The target is an EfeO-type cupredoxin-like domain-containing protein from Sphingomonas.

Target sequence: MGALLSAGFVSPAAAATRTVVIDQMKYAPVPPLKVGDVVTFVNKDLFRHTVTASNNSFNLDLMPGATGRLHINSAGHAAFYCKYHPGMRGTMDAK

Starting antibody Fv, with its heavy (H:) and light (L:) chains each numbered sequentially: VH: EVQLVESGGGLVQPGGSLRLSCAASGFTISGKIMHWVRQAPGKGLEWVASILVVVGSTYYADSVKGRFTISADTSKNTAYLQMNSLRAEDTAVYYCARNVDSPKGDGAFGYWGQGTLVTVSS VL: DIQMTQSPSSLSASVGDRVTITCRASQSISSYLAWYQQKPGKAPKLLIYSASSLQSGVPSRFSGSRSGTDFTLTISSLQPEDFATYYCQQDYGIPLTFGEGTKVEIK

Predicted starting complex, target first:
């Protein structure tokens, strides 16, 4: 039986901020995450991009130069893509 | 009124260098995407370089990578194109352009300067 | 790279004619397509962005449309000032690319 991973209480002092740059029609690789982390996506590309979960659980919509944040509230795997460029895909994993 | 004025074109020998300027007025470049587009005599349009000024991201056509550098000086409200290792095929009118203001974040060239001629010849 | 195939390369037309110019993208580019007009010795001028949005100050006789990867610029009633070269351009991805141009000449 696999371990249940829950988005339990996370100390604010343990949270990390991870930056993921969007550029050249790609998301930078998302480093391994922990529940409580904040992922900051920075759109450095010439184009509007989104960070849209494949299951629709999140959507950041970023004009060129914009920044968006995702709070990691639970463990698991998420795939995401850009609505305007569907071939742009990324994944993240949190524990 | 949005205006873009290019300067710095001229005659240069192969292997030489030239710096083009694009002075902007009627808006601030800091929130914009600035572009260089060139047109060889009797030919069509070719995108050369772009800069997302707010974060400084730069992009180049393969034909100019490693030789050309786009930059911006927000204090002078001016974009630049530094052209090094110039070749005969770089001969063109060089236009400065700015993105259109669009809710979709389009990269269309909404405003253009008059162009400046660069001739690369022995 | 996204190639833009523009047709025809030239056409002859009379004042009052309906003119249609087409551009085909080598892949899906959504609606990220612009149309420009260029007269000899002048800079290009944006007519249409986002496939069908008319730029401020452009006469309503100009319109743009999309069907899949095929894009069309239409001039509903050609005027004397419309004799020029027209270019499409995709802004879906880098490198930004233009069609080869369509020269519209007086018949």
């Amino acid at each position: 039986m696999g371990a249940l991973l829950s988005a339990g209480f996370v100390s604010p002092a343990a949270a990390a901020t991870r930056t993921v740059v969007i550029d050249q029609m790609k998301y930078a690789p998302v480093p391994p995450l922990k529940v409580g982390d904040v992922v900051t996506f920075v759109n450095k590309d010439l184009f509007r991009h989104t960070v849209t979960a494949s299951n629709n659980s999140f959507n950041l919509d970023l004009m060129p130069g914009a920044t968006g944040r995702l709070h990691i509230n639970s463990a698991g795997h998420a795939a995401f893509y850009c609505k305007y460029h569907p071939g742009m895909r990324g994944t993240m994993d949190a524990k | 009124e949005v205006q873009l004025v290019e300067s710095g074109g001229g005659l240069v020998q192969p292997g030489g260098s030239l710096r083009l300027s694009c002075a902007a007025s009627g808006f601030t470049i800091s929130g914009k995407i600035m572009h260089w587009v060139r047109q060889a005599p009797g030919k069509g349009l070719e995108w050369v370089a772009s800069i997302l000024v707010v974060v400084g991201s730069t992009y180049y056509a393969d034909s100019v990578k490693g030789r050309f550098t786009i930059s911006a000086d927000t204090s002078k409200n001016t974009a630049y194109l530094q052209m090094n290792s110039l070749r005969a095929e770089d001969t063109a009118v060089y236009y400065c352009a700015r993105n259109v203001d669009s809710p979709k974040g389009d990269g269309a060239f909404g405003y253009w300067g008059q162009g400046t001629l660069v001739t690369v010849s022995s | 790279d996204i190639q833009m195939t523009q047709s025809p390369s030239s056409l002859s037309a009379s004042v009052g004619d309906r003119v249609t110019i087409t551009c085909r993208a080598s892949q899906s580019i959504s609606s990220y397509l612009a149309w420009y007009q260029q007269k000899p010795g002048k800079a290009p001028k944006l007519l249409i962005y986002s496939a069908s949005s008319l730029q401020s100050g452009v006469p309503s006789r100009f319109s743009g449309s999309r069907s899949g990867t095929d894009f069309t610029l239409t001039i509903s009633s050609l005027q004397p000032e419309d004799f020029a070269t027209y270019y499409c351009q995709q802004d879906y991805g880098i490198p930004l690319t233009f069609g080869e141009g369509t020269k519209v000449e007086i018949k």

All structures and binding effects described here are computed predictions, and none is an experimental measurement.

## H:K104D

What happens when H:K104D reverses a charge in CDR-H3? The variant is predicted to bind worse, so the starting design remains the template, the best design so far.

H:Lys104 only grazes target Arg48, whereas the aspartate forms a salt bridge with it. Its neighbours change too: H:Pro103 now rests against target Met63 and H:Asp106 against target Pro64, but H:Pro103 loses its backbone hydrogen bond to Arg48. That rearrangement may cost more than the new charge pair returns.

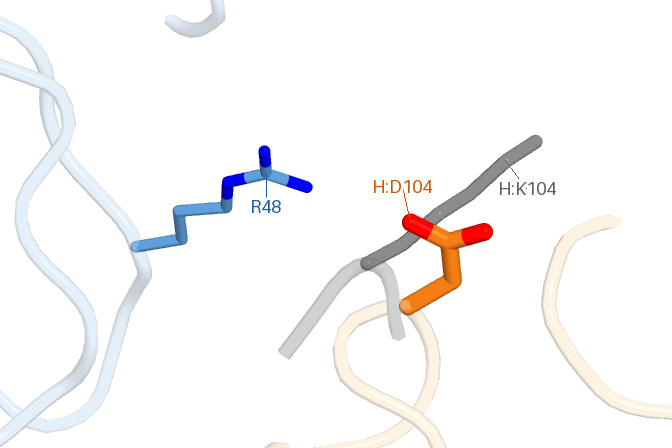
H:K104D beside target Arg48, with the old side chain in gray, the new one in orange and the target in blue. In every panel, a dashed line is a polar contact in that particular model; the text follows the consensus of the predictions, so the two can differ.

## H:V54I

Does H:V54I, which adds one carbon to a CDR-H2 side chain, make a difference? It is predicted to bind about as well, and the template stays. Valine and isoleucine both merely brush target Gly65, so the extra carbon seems to find little surface to cover.

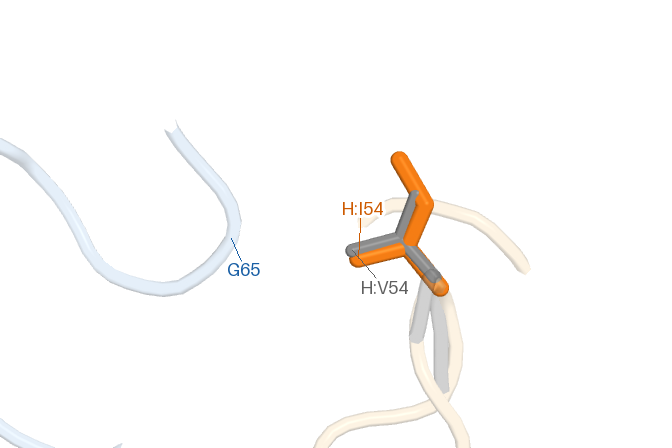
H:V54I near target Gly65.

## H:L52K and H:K104N

How does the antibody fare with H:L52K in CDR-H2 and H:K104N in CDR-H3? This variant is expected to be a far weaker binder, and neither mutation is kept.

In the template, H:Leu52 lies against target Lys44 and Pro64, while H:Lys104 hardly reaches target Arg48. The variant cannot be placed reliably on the target, so its contacts are unknown. Replacing a hydrophobic leucine with a positive charge beside Lys44 is a plausible cause, but the two mutations cannot be separated.

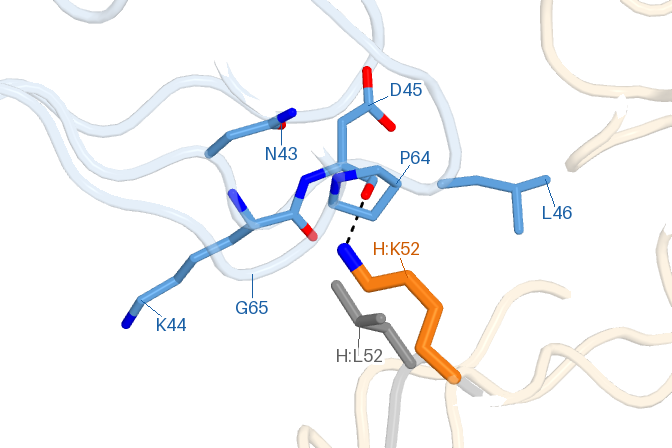
H:L52K with target residues including Lys44, Leu46 and Pro64.

## H:Y59G and L:Y92V

What follows from replacing two tyrosines, through H:Y59G in CDR-H2 and L:Y92V in CDR-L3? The result is predicted to bind far worse and is set aside.

H:Tyr59 packs against target Asp23, Gln24 and Leu46, and hydrogen bonds to Asp23 and the backbone of target Lys44. Glycine retains only a faint touch on Leu46. L:Val92 trades the tyrosine's packing on target His85 for packing on target Tyr84 and a backbone hydrogen bond to His85. Losing the ring and hydroxyl of H:Tyr59 looks the likelier cause, though neither mutation is tested alone.

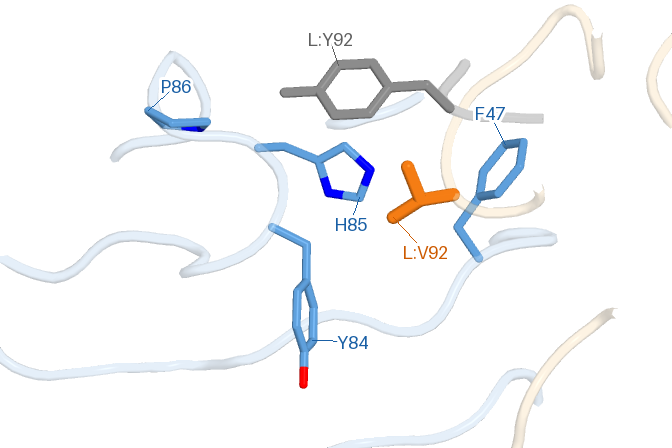
L:Y92V with target Phe47, Tyr84, His85 and Pro86.

## L:Y92F

What if L:Y92F removes just the hydroxyl of that CDR-L3 tyrosine? The variant is expected to be a similarly strong binder, and the template is unchanged. Phenylalanine sits against target His85 as tyrosine does, suggesting that the hydroxyl contributes little here.

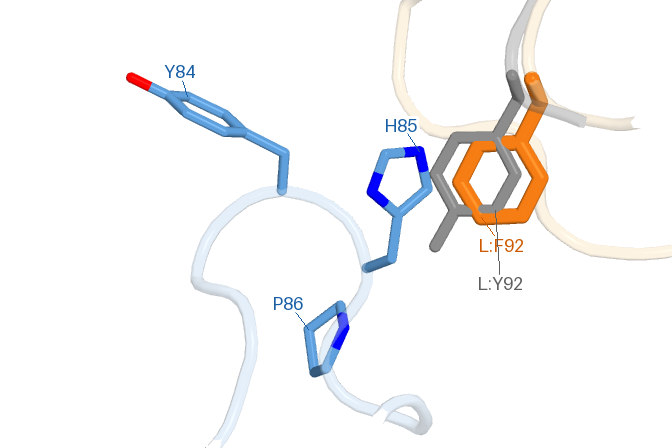
L:Y92F with target Tyr84, His85 and Pro86.

## L:G93V

Next door in CDR-L3, what does L:G93V do? The antibody is predicted to bind much as before, so glycine stays. L:Gly93 skims target Phe47, while valine packs against target Met25. The contacts do not explain why this added hydrophobic packing brings no gain.

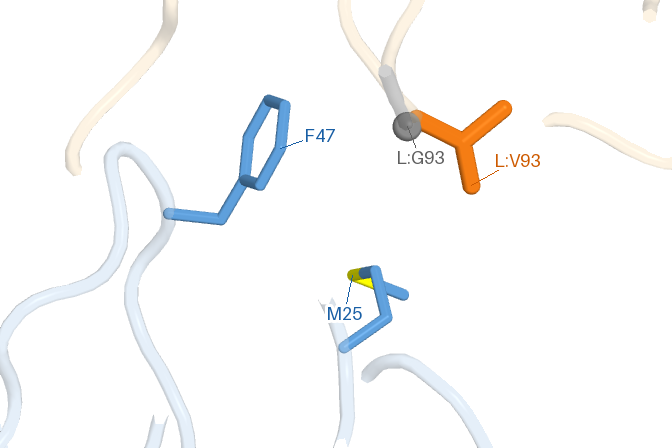
L:G93V with target Met25 and Phe47.

## L:Y92F and L:I94A

Does pairing L:Y92F with L:I94A, also in CDR-L3, change the picture? The pair is predicted to bind about the same as the template and is not carried forward.

L:Phe92 keeps the packing on target His85, adds a backbone hydrogen bond to it and also meets target Tyr84. L:Ile94 covers target Leu46 and Phe47, but the shorter alanine reaches only Phe47. Gains and losses may cancel, or each may simply be small.

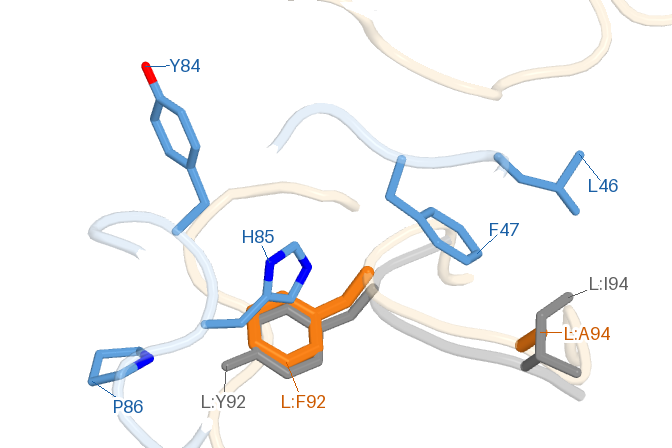
L:Y92F and L:I94A with target residues including Leu46, Phe47, Tyr84 and His85.

## H:V55M

What comes of lengthening a CDR-H2 side chain with H:V55M? This variant is expected to be a stronger binder and becomes the template.

H:Val55 packs against target Lys44 alone. Methionine holds that contact and extends to target Gly65. Because glycine leaves its backbone accessible, a long, flexible side chain can settle against it, and the extra covered surface probably explains the gain.

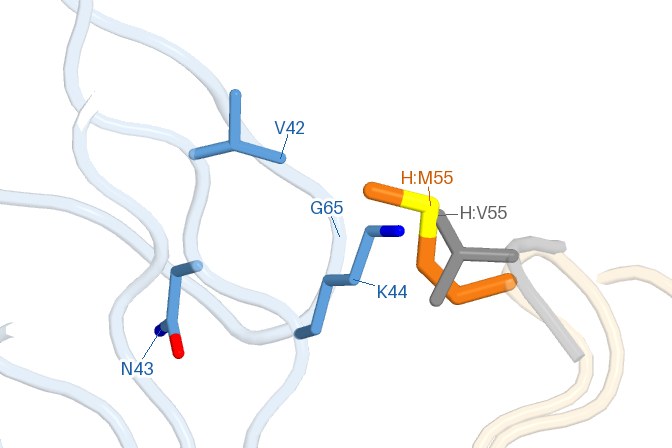
H:V55M with target Val42, Asn43, Lys44 and Gly65.

## H:G107L and L:I94A

Suppose H:G107L adds bulk to CDR-H3 while L:I94A removes it from CDR-L3: what then? The combination is predicted to bind better, and both mutations enter the template.

H:Gly107 has no lasting contact with the target, but leucine packs against its Leu46 and Phe47, a natural match for a hydrophobic side chain. L:Ala94 gives up Leu46 and keeps Phe47. H:Ser50 also leaves Leu46, and H:Tyr59 loses its hydrogen bond to the target Lys44 backbone. The heavy loop appears to take over coverage of this patch from the light loop, though the credit belongs to the pair.

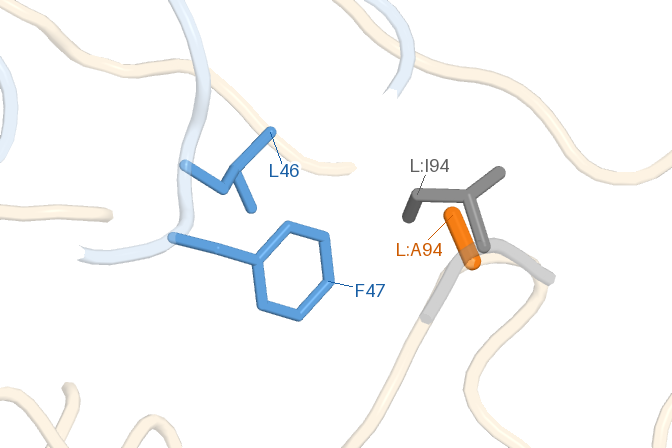
L:I94A with target Leu46 and Phe47.

## L:L96I

Does moving a side-chain branch in CDR-L3, with L:L96I, matter? The variant is expected to be a comparable binder, and leucine is retained. L:Leu96 rests on target Phe47, whereas isoleucine makes no stable target contact. Perhaps other residues cover Phe47 well enough to absorb the loss.

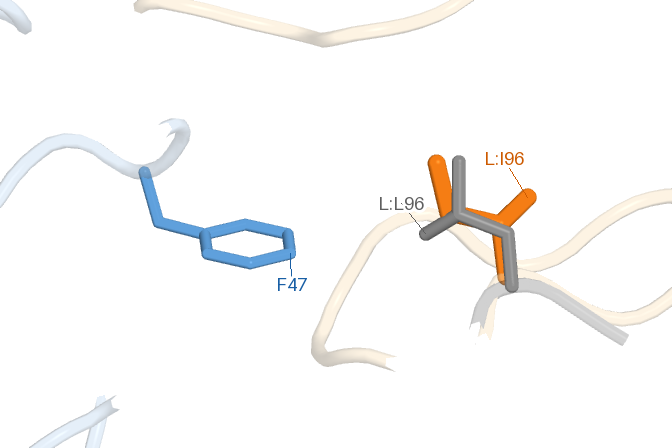
L:L96I near target Phe47.

## L:Y92L

How about L:Y92L, which swaps an aromatic CDR-L3 side chain for an aliphatic one? It is predicted to bind better and becomes the new template.

In this background, tyrosine and leucine both pack against target His85 and make a backbone hydrogen bond to it. The differences lie elsewhere: H:Ser57 gains a hydrogen bond to target Asp23, and L:Tyr32 gains one to target Arg48. The smaller leucine may let the antibody settle so that these polar groups meet.

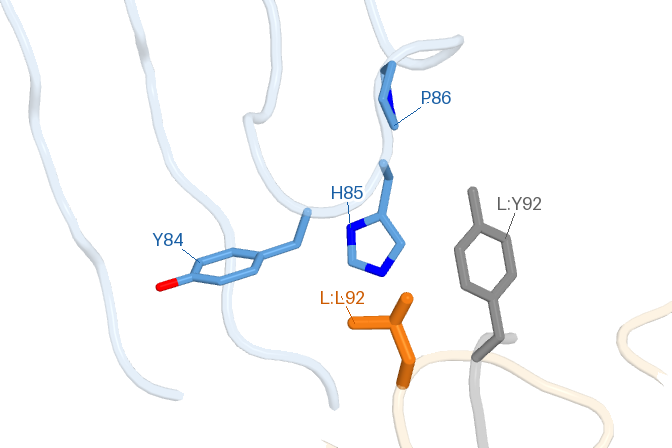
L:Y92L with target Tyr84, His85 and Pro86.

## H:L107G and L:L92Y

What if H:L107G and L:L92Y restore two starting residues? The variant is expected to be a weaker binder, so both leucines stay.

H:Gly107 loses the leucine's packing on target Leu46 and Phe47, while L:Tyr92 preserves the contacts with target His85. The hydrogen bonds from H:Ser57 to target Asp23 and from L:Tyr32 to target Arg48 disappear. H:Leu52 shifts from Leu46 to target Lys44, and H:Ile33 picks up target Pro64, apparently without compensating. Both reversions may contribute.

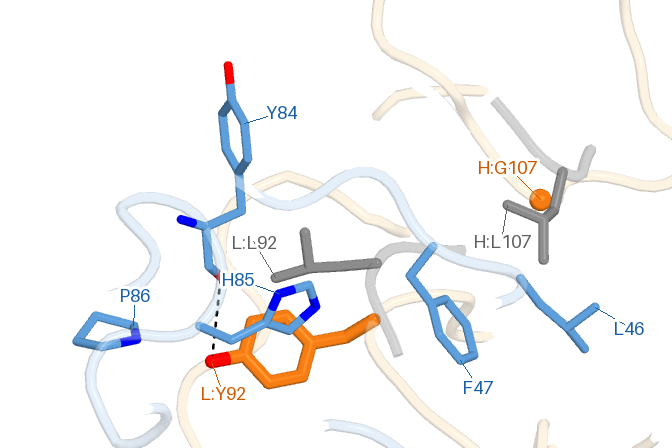
H:L107G and L:L92Y with target residues including Leu46, Phe47, Tyr84 and His85.

## H:G105F

What is the effect of placing a ring in CDR-H3 with H:G105F? The antibody is predicted to bind worse, and the mutation is dropped.

H:Gly105 lightly touches target Met63 and Pro64, and phenylalanine packs against Pro64. However, H:Ile33 comes away from target Leu46, and H:Lys104 loses its backbone hydrogen bond to target Arg48. As with H:K104D, a local contact seems to come at the expense of the loop's fit, which may rely on glycine's flexibility.

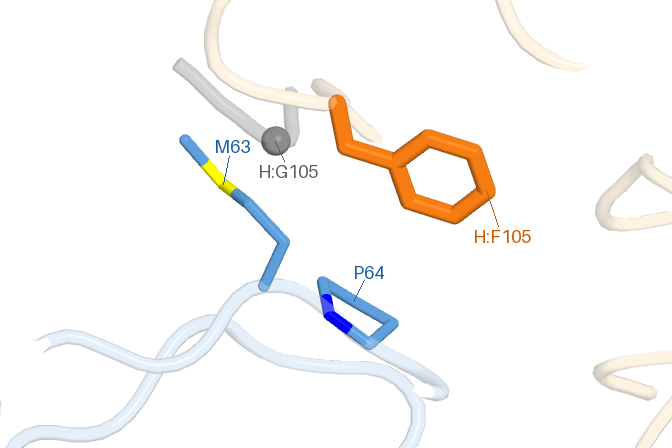
H:G105F with target Met63 and Pro64.

## L:S30D

Does a negative charge in CDR-L1, from L:S30D, shift anything? The variant is predicted to bind neither better nor worse, leaving the template as it is. L:Ser30 has no persistent target contact, and aspartate only just reaches target Tyr84, so the position is probably too peripheral for this swap to count.

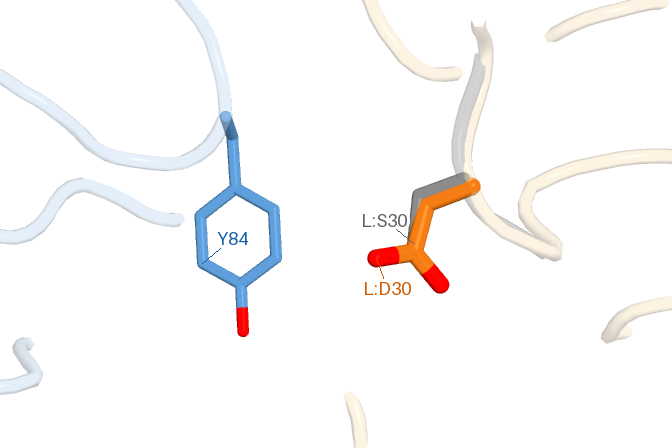
L:S30D near target Tyr84.

## L:A94I

What happens when L:A94I alone returns the original isoleucine to CDR-L3? The result is expected to be a far weaker binder, and alanine stays.

Alanine contacts target Phe47, and isoleucine adds target Leu46. Yet hydrogen bonds vanish across the interface: from H:Ser57 to target Asp23, from H:Tyr59 to the target Met25 backbone, and from the H:Lys104 backbone to target Arg48. With H:Leu107 now on the same patch, isoleucine may crowd the site and displace the antibody. That would also explain why size here seems unimportant while H:Gly107 is present.

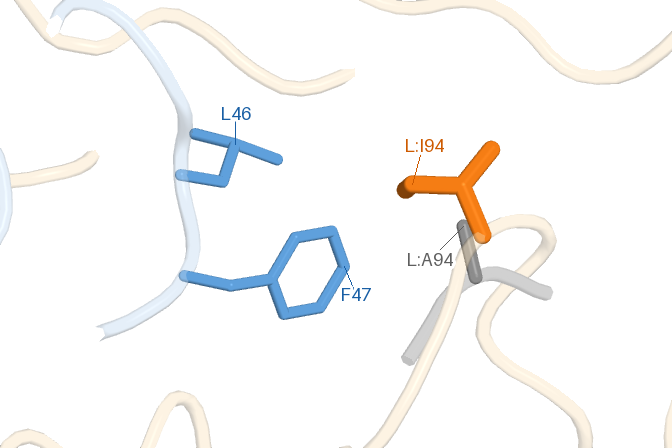
L:A94I with target Leu46 and Phe47.

## H:M55F

How does an aromatic ring from H:M55F compare with methionine in CDR-H2? It is predicted to bind about equally well, and methionine is kept. Both side chains pack against target Lys44 and Gly65, suggesting that reach matters more here than exact shape.

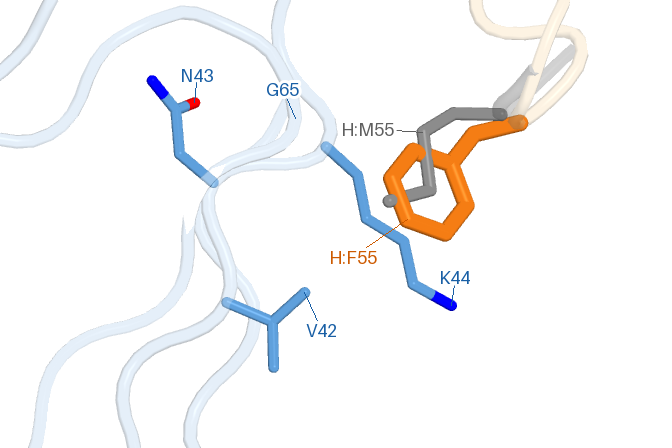
H:M55F with target Val42, Asn43, Lys44 and Gly65.

## What the target favors

The best design carries H:V55M, H:G107L, L:Y92L and L:I94A. It is predicted to bind far better than the starting antibody, and its interface is modelled with confidence.

Final sequence: VH: EVQLVESGGGLVQPGGSLRLSCAASGFTISGKIMHWVRQAPGKGLEWVASILVVMGSTYYADSVKGRFTISADTSKNTAYLQMNSLRAEDTAVYYCARNVDSPKGDLAFGYWGQGTLVTVSS VL: DIQMTQSPSSLSASVGDRVTITCRASQSISSYLAWYQQKPGKAPKLLIYSASSLQSGVPSRFSGSRSGTDFTLTISSLQPEDFATYYCQQDLGAPLTFGEGTKVEIK

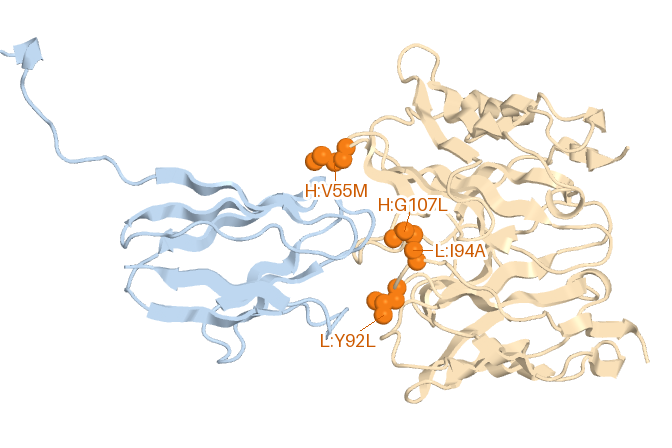
The final complex, with the target in pale blue, the binder in pale orange and the side chains that differ from the start as orange spheres.

The predictions favor hydrophobic coverage of target Leu46 and Phe47 without crowding. H:Leu107 and H:Tyr59 span both residues, H:Ile33 and H:Leu52 meet Leu46, and L:Leu96 and a small L:Ala94 meet Phe47. Around this core, they favor methionine or phenylalanine at H:55 to reach target Lys44 and Gly65, and leucine at L:92 against target His85.

They also favor preserving the surrounding hydrogen bonds. H:Ser57, H:Thr58 and H:Tyr59 together engage target Asp23, Gln24, Met25, Lys44 and Asp45, while L:Tyr32 and the CDR-H3 backbone hold target Arg48.

The predictions argue against aspartate at H:104, phenylalanine at H:105, and isoleucine at L:94 alongside H:Leu107. Lysine at H:52 and glycine at H:59 are also suspect, although each appears only with another mutation. A new contact is best judged together with what it displaces elsewhere.